Engineer: The target is a MarR family DNA-binding transcriptional regulator from Actinomycetes, possibly just one domain of it: MSQPVPAPEAAGPGLLYLVKQLELAVRARLDEVLRPVALTPLQYTALTVLERRSGLATAELARNSFVTDQAMADMVVALERRGLIVREGDPRDRRRRVIGLTGPGQELLDRVRDDVTALEERMVSQLNPRDAARFRAYVVACHAALADRPSR

The starting design is a 68-residue minibinder: GSYTAAELERLPFMPDEEKNNYKTLVAFLESEDIDLSPQERRIFGSAARFYERKIEMYKREIEEAERQ

In silico complex, binder last:
């Protein structure tokens, strides 16, 4: 009597779960990369946002760093205490305080740049270059679909 | 795409990651070497239009800043 060959399992976990699973793996490896410079992944993200965009208020930095306003306010205090960022008056609006990356903040990002780049390369290492590029495009498109607001 | 790389370089308020996301989508939509399915063309097109709306927002910010 022959054993039937088991059918392949039905589709695995849902896509939202898989995205979370990947994000947690990325976070875990990023924690390891950042440990020598004593940054959390969220602090690192905030510094990279400031590297790309100067002159952000705390709320703007929070939105671009994927944290609540309160979490960002706490992070700003911690990063400023370490001399990695500075808060300044906005010359265009005196009520507005803006955040900038300091020289030491930039140097710290430079120190980890190669290791972070290597982590990204490791993440897609099983993909040929064409598939890695397509994966990037799909991630971008999926994010845009969720970020897009209905037209009014 | 509706916006060239040169036009994007003149948008200082647009984050580099958003510029790169738009360029990625346009490269796929306009590539002769990549055969996109109709669904992929719709998906990448819709995402590209999302970024085109953001580009228009950043262009208005520049125009307002120049008047001040």
């Amino acid at each position: 009597m022959s054993q039937p060959v088991p059918a392949p399992e039905a589709a695995g976990p849902g896509l939202l779960y898989l995205v979370k699973q990947l994000e947690l793996a990325v976070r875990a490896r990023l924690d390891e990369v950042l440990r020598p410079v004593a940054l959390t992944p969220l602090q690192y993200t905030a510094l990279t946002v400031l590297e790309r965009r100067s002159g952000l208020a705390t709320a703007e930095l929070a939105r671009n760093s994927f944290v609540t306003d309160q979490a960002m306010a706490d992070m700003v205090v911690a990063l400023e205490r370490r001399g990695l960022i500075v808060r300044e008056g906005d010359p265009r609006d005196r009520r507005r305080r803006v955040i900038g990356l300091t020289g030491p903040g930039q140097e710290l990002l430079d120190r980890v740049r190669d290791d972070v780049t290597a982590l990204e390369e490791r993440m897609v290492s099983q993909l040929n270059p064409r598939d890695a590029a397509r994966f990037r495009a799909y991630v971008v498109a999926c994010h845009a679909a969720l970020a897009d607001r209905p037209s009014r | 795409g509706s916006y060239t790389a040169a036009e994007l370089e003149r948008l200082p308020f647009m984050p580099d990651e958003e510029k790169n996301n738009y360029k990625t989508l346009v490269a796929f939509l306009e590539s002769e070497d990549i055969d996109l399915s109709p669904q992929e063309r719709r998906i990448f097109g819709s995402a590209a239009r999302f970024y085109e709306r953001k580009i228009e927002m950043y262009k208005r910010e520049i125009e307002e800043a120049e008047r001040q």

Where does it sit?

Analyst: Its second and third helices lie against a helical stretch of the target, covering Ala133, Ala137, Tyr138, Val140, Ala141, Ala144 and Ala147. Salt bridges to target Arg134 and Asp148 flank this largely nonpolar strip, and the binder also reaches target Arg52 and Arg53. Every binding outcome here, like every structure, is predicted rather than measured.

Engineer: What happens with Glu40Leu and Tyr51His, both in the binder's third helix?

Analyst: Glu40 forms a salt bridge with target Arg134 and both hydrogen-bonds to and rests against Tyr138. Tyr51 only grazes target Val140, His143 and Ala144. Computed binding goes down, and the binder cannot be placed reliably. Leucine cannot make glutamate's polar contacts, a plausible cause, though either edit could contribute.

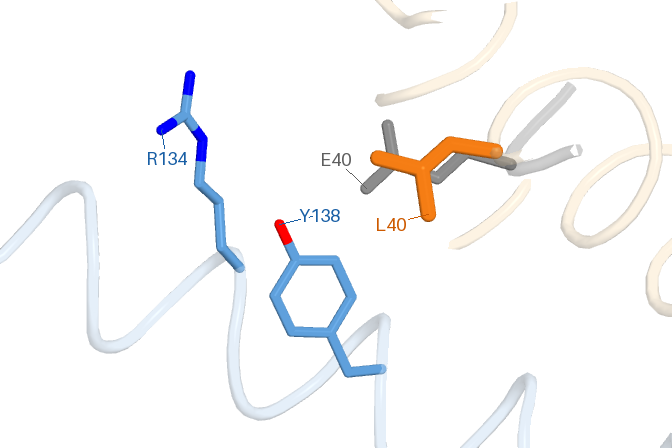
Glu40Leu is shown with the old side chain in gray, the new one in orange, and target Arg134 and Tyr138 in blue. In every panel, a dashed line is a polar contact in that particular model; the text counts only contacts that most of the models share.

Engineer: What about Asn21Thr with Ile43Phe?

Analyst: Asn21, in the second helix, rests on target Val140, while Ile43, in the third, brushes target Ala141. The pair ranks lower than the start. Its modelled position is too uncertain to reveal new contacts or a cause.

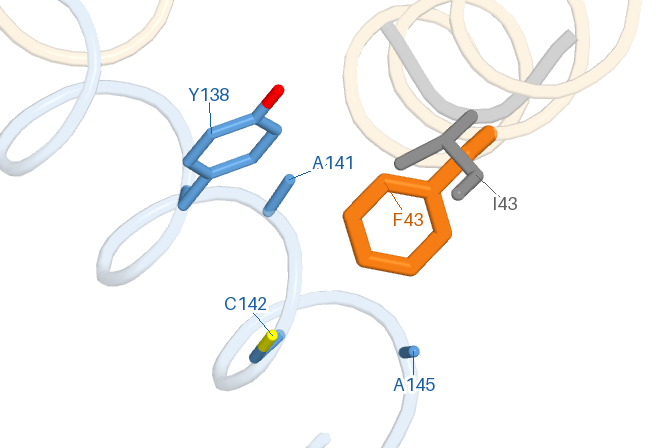
Ile43Phe is shown with target Tyr138, Ala141, Cys142 and Ala145.

Engineer: And Phe13Glu together with Glu40Leu?

Analyst: Phe13 is a loop residue with no lasting target contact, and Glu40 holds target Arg134 and Tyr138. This is a predicted loss, without a dependable bound structure. Two losses now share Glu40Leu, which suggests the acidic group matters, although neither trial isolates it.

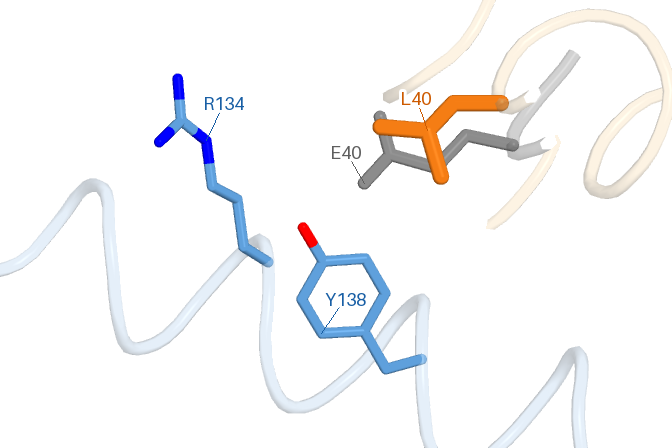
Glu40Leu is shown beside target Arg134 and Tyr138.

Engineer: How do Ile43Tyr and Tyr51Ala fare?

Analyst: Both old residues touch the target lightly, Ile43 at Ala141 and Tyr51 at Val140, His143 and Ala144. The predicted effect is negative. One side chain grows while the other shrinks, but the placement is too uncertain to say which matters.

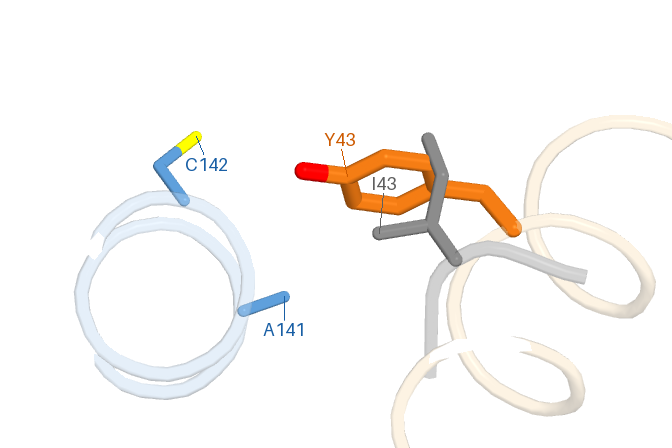
Ile43Tyr is shown with target Ala141 and Cys142.

Engineer: What does Glu17Gly do alone?

Analyst: Glu17, early in the second helix, lies against target Arg52 and forms a salt bridge with it. Computed binding is about unchanged, so the start remains the best design so far. Gly17 makes no stable contact, and binder Pro15 leaves target Arg53. However, binder Asp16 gains a salt bridge to target Arg52 and a backbone hydrogen bond to Asn64, while binder Pro12 gains a backbone hydrogen bond to target Arg53. These neighbours probably compensate.

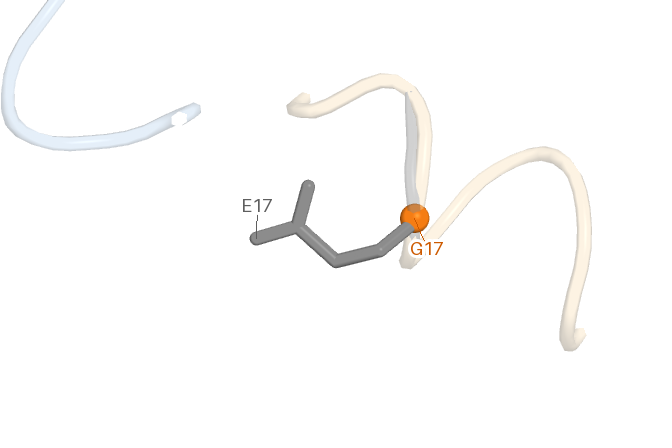
Glu17Gly is shown with the old binder laid onto the new pose and no target residue near enough to draw.

Engineer: And Phe44Gln?

Analyst: Phe44, in the third helix, covers target Ala137, Tyr138 and Ala141. The edit is expected to reduce affinity. No trustworthy arrangement emerges, but a polar amide is probably a poor substitute for a flat, nonpolar ring over two alanines and a tyrosine.

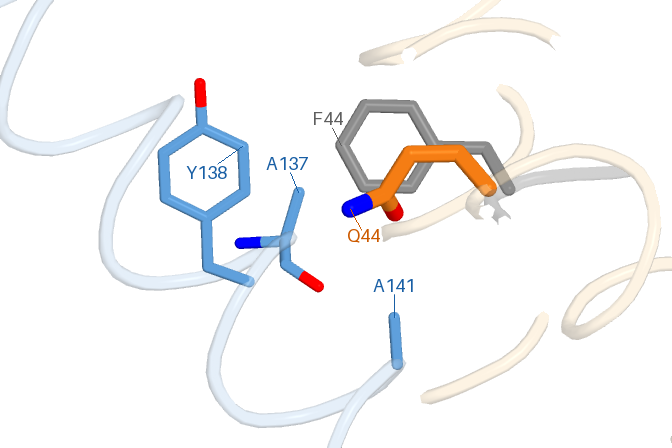
Phe44Gln is shown with target Ala137, Tyr138 and Ala141.

Engineer: What comes of Phe13Ile with Tyr51His?

Analyst: Phe13 has no regular target partner, and Tyr51 skims target Val140, His143 and Ala144. The variant ranks lower, and its position is unresolved, so contacts offer no explanation. Tyr51 may matter more than its light touch suggests, but it has only changed alongside other edits.

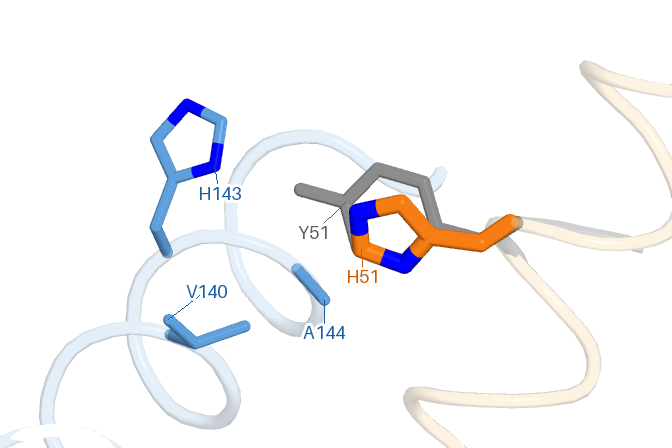
Tyr51His is shown with target Val140, His143 and Ala144.

Engineer: How about Asn20Asp and Phe28Met, both in the second helix?

Analyst: Asn20 has no consistent target contact, while Phe28 lies on target Ala133, Arg134 and Ala137. The result is a large predicted gain, and both edits carry forward. Asp20 forms a salt bridge with target Arg52, and Met28 keeps the ring's partners. Binder Thr24 now meets target Val140, and binder Ile34 meets target Arg130, while Glu17 loses its salt bridge and Pro15 its contact with target Arg53. Aspartate may offer a better-placed charge, and flexible methionine may let the helix settle, but their contributions cannot be separated.

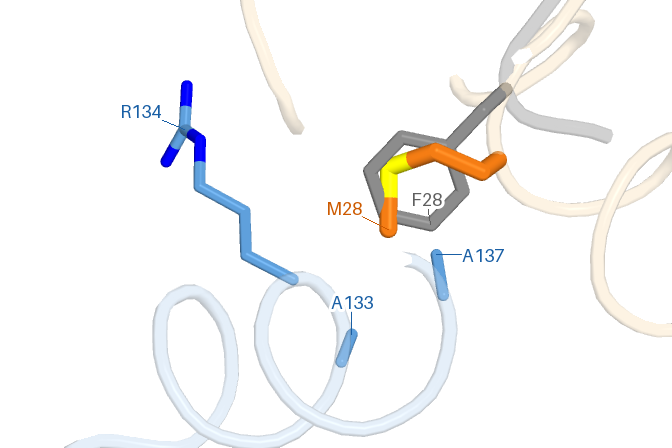
Phe28Met is shown with target Ala133, Arg134 and Ala137.

Engineer: From that design, what does Glu17Phe do?

Analyst: Glu17 now only brushes target Asn64. Computed binding goes up, making this the best design so far. Phe17 rests against Phe66 in a target loop, and binder Pro12 gains a backbone hydrogen bond to target Arg53. With Asp20 supplying the salt bridge, position 17 seems better spent on contact between aromatic rings.

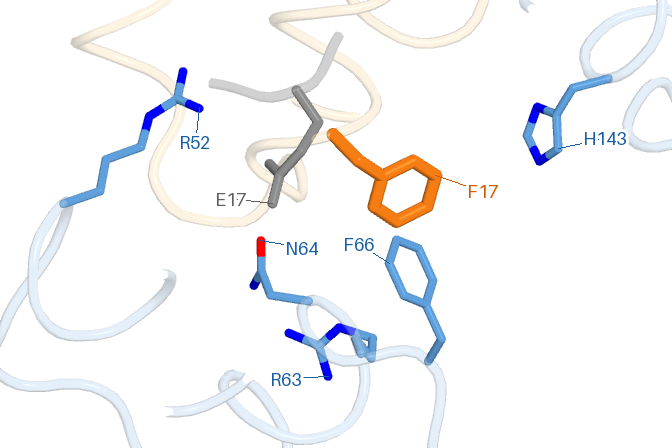
Glu17Phe is shown with target Arg52, Arg63, Asn64, Phe66 and His143.

Engineer: What about Asp33Phe with Phe44His?

Analyst: Asp33, in a binder loop, makes a backbone hydrogen bond to target Arg130, and Phe44 spans target Ala137, Tyr138 and Ala141. The predicted effect is negative. Phe33 loses that bond and merely grazes Arg130, while His44 gives up Ala141, although binder Ile34 gains contact with target Arg134. Either the altered loop or the smaller, more polar ring could be responsible.

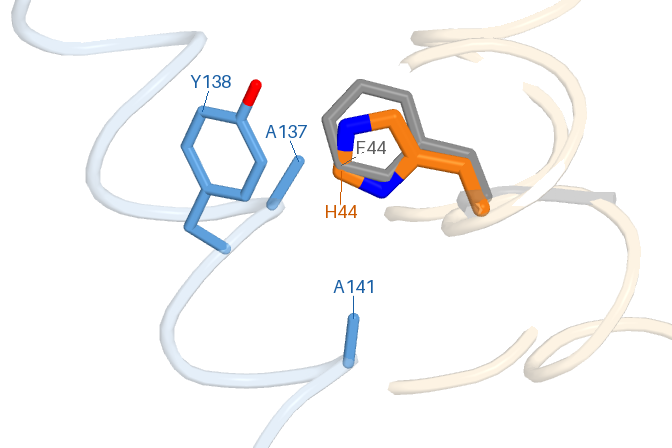
Phe44His is shown with target Ala137, Tyr138 and Ala141.

Engineer: And Met28Tyr with Phe44Glu?

Analyst: Met28 sits on target Ala133, Arg134 and Ala137, next to Phe44's patch of Ala137, Tyr138 and Ala141. This variant ranks far lower. Tyr28 keeps its partners and adds a hydrogen bond to Arg134, but binder Asp35 loses its backbone hydrogen bond to that arginine. Glu44 retains only Ala137. Putting a charge on a nonpolar patch is probably costly, though the tyrosine may share the blame.

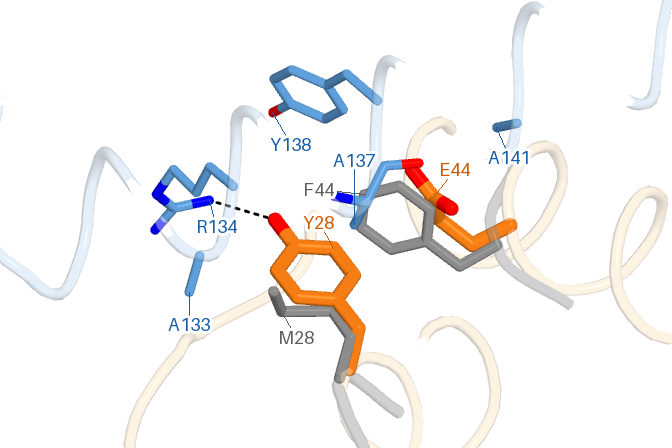
Met28Tyr and Phe44Glu are shown with target Ala133, Arg134, Ala137, Tyr138 and Ala141.

Engineer: How does Asn21Met fare?

Analyst: Asn21 lies against target Val140. Computed binding goes down sharply. Met21 still touches Val140 and also reaches target His143, so the contacts do not explain the drop. The position may need asparagine's particular shape and polarity, which would also fit the earlier loss involving threonine.

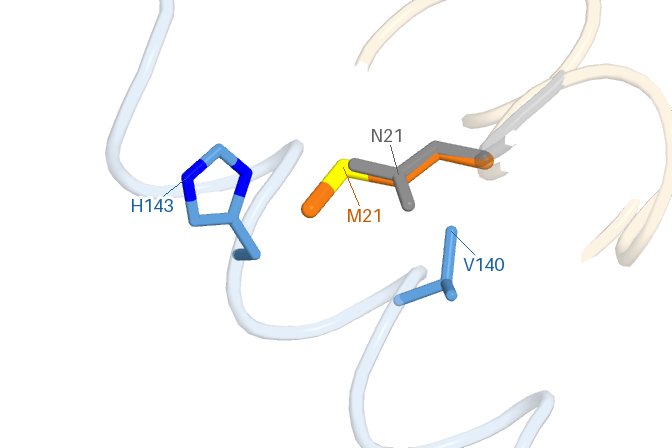
Asn21Met is shown with target Val140 and His143.

Engineer: What happens with Asp16Leu and Ile62Leu?

Analyst: Asp16, in the second helix, leans on target Arg52, forms salt bridges with it and target Arg53, and makes a backbone hydrogen bond to Asn64. Ile62, in the third helix, has no persistent target contact. The pair is expected to enhance affinity, and both edits are kept. Leu16 gives up the salt bridges, preserves the backbone bond and nestles against target Val49, Arg52, Arg53 and Asn64, while Leu62 stays off the interface. Arginine's carbon stem can accept nonpolar packing, so Leu16 is the likelier contributor, though it is not isolated.

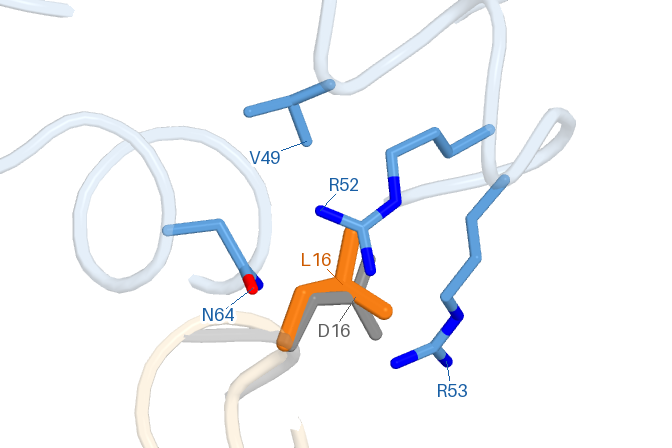
Asp16Leu is shown with target Val49, Arg52, Arg53 and Asn64.

Engineer: What if Phe17Glu restores the original residue there?

Analyst: Phe17 rests on target Phe66. The reversal brings a predicted loss, so phenylalanine stays. Glu17 still touches Phe66, but binder Thr24 loses contact with target Ala137. A charged side chain probably suits that aromatic neighbour less well than another ring does.

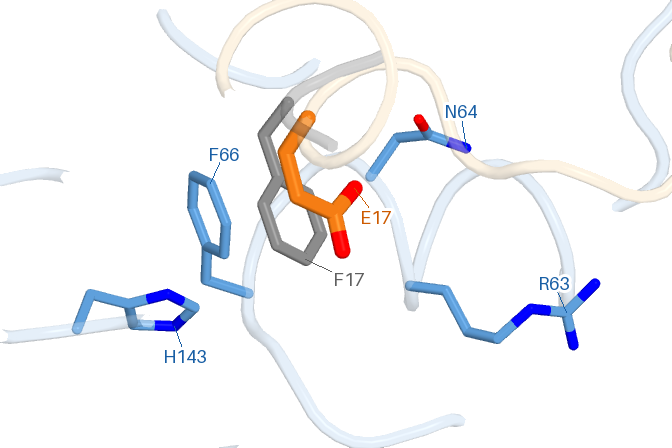
Phe17Glu is shown with target Arg63, Asn64, Phe66 and His143.

Engineer: And Asp33Gln with Phe44Trp?

Analyst: Asp33 has its backbone bond to target Arg130, and Phe44 covers target Ala137, Tyr138 and Ala141. The pair ranks lower than the best design so far. Gln33 only skims Arg130. Trp44 contacts target Arg134, Ala137 and Tyr138 and hydrogen-bonds to the backbone of Ala137, yet misses Ala141. Binder Leu16 also loses its packing against target Asn64. The larger ring may fit less neatly, but the lost loop bond could matter too.

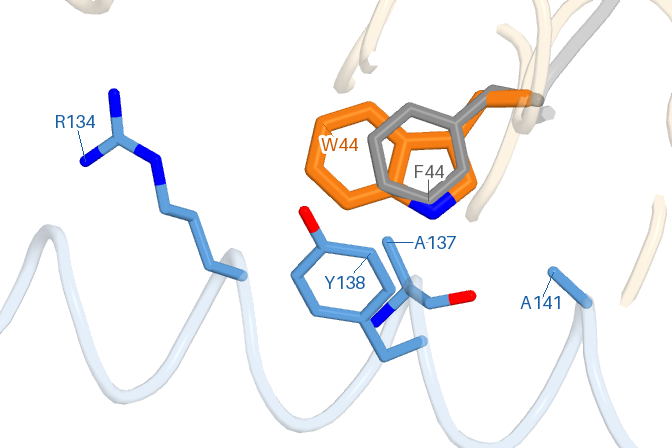
Phe44Trp is shown with target Arg134, Ala137, Tyr138 and Ala141.

Engineer: What does Leu25Val do?

Analyst: Leu25, in the second helix, touches target Val140. The predicted effect is about neutral, and the edit is not carried forward. Val25 keeps the contact, suggesting that a shorter nonpolar side chain is enough here.

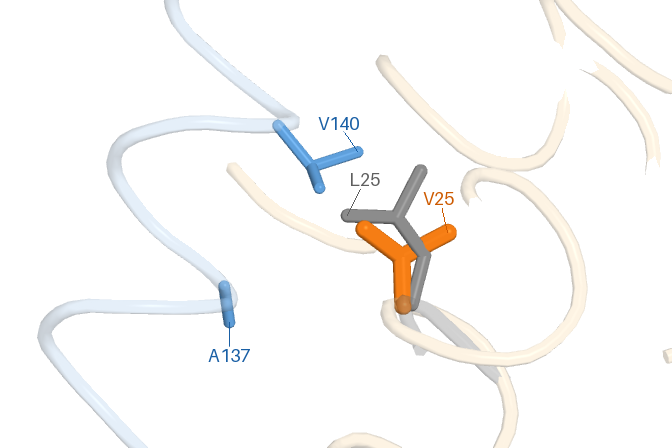
Leu25Val is shown with target Ala137 and Val140.

Engineer: How about Glu40Tyr with Phe44Ile?

Analyst: Glu40 has its salt bridge to target Arg134 and hydrogen bond to Tyr138, while Phe44 lies across target Ala137, Tyr138 and Ala141. The predicted loss is large. Tyr40 only brushes Tyr138, and Ile44 misses Ala141. The binder's own Arg53 loses its salt bridge to target Asp148, although binder Ile34 gains contact with target Arg134. Losing polar anchors and nonpolar coverage together probably explains the drop, with each edit's share unknown.

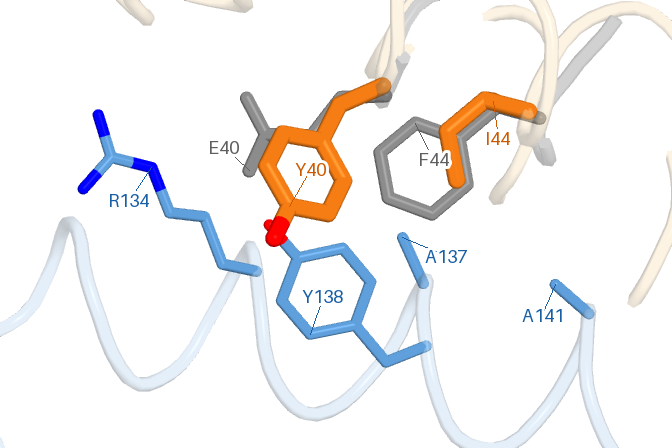
Phe44Ile and Glu40Tyr are shown with target Arg134, Ala137, Tyr138 and Ala141.

Engineer: Which design is best overall?

Analyst: The one carrying Asp16Leu, Glu17Phe, Asn20Asp, Phe28Met and Ile62Leu ranks far higher than the start and has a confidently predicted interface: GSYTAAELERLPFMPLFEKDNYKTLVAMLESEDIDLSPQERRIFGSAARFYERKIEMYKRELEEAERQ

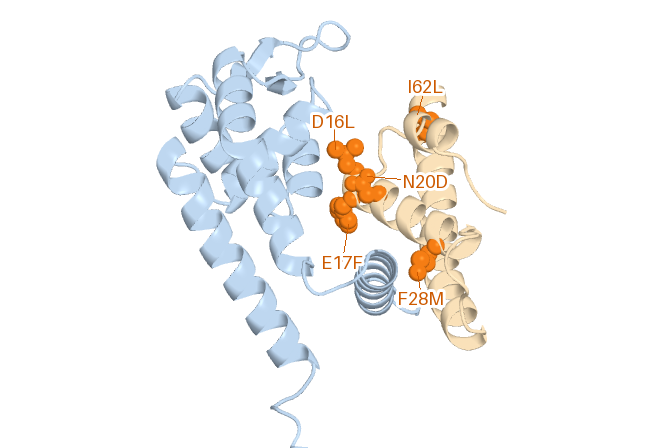
The whole final complex is shown with the target in pale blue, the binder in pale orange and the side chains that differ from the start as orange spheres.

Engineer: What does this target want from a binder?

Analyst: The predictions favor nonpolar coverage of its alanine-rich helix. Binder Phe44 covers target Ala137, Tyr138 and Ala141, supported by binder Met28, Thr24, Ala47 and Phe50. Against target Val140, they favor asparagine at binder position 21 and accept leucine or valine at 25.

Around that strip, the favored design pairs charges: binder Glu40 with target Arg134, binder Asp20 with target Arg52, and binder Arg53 with target Asp148. It also keeps the backbone hydrogen bonds of binder Asp33 and Asp35. At the second patch, the predictions favor phenylalanine at binder position 17 against target Phe66 and, less certainly, leucine at 16 against target Val49 and the nearby arginines.

They disfavor methionine at binder position 21 and every replacement tried for Phe44, though only glutamine is tested alone. Changes at binder positions 13, 33, 40, 43 and 51 also accompany predicted losses, but that caution rests entirely on paired edits.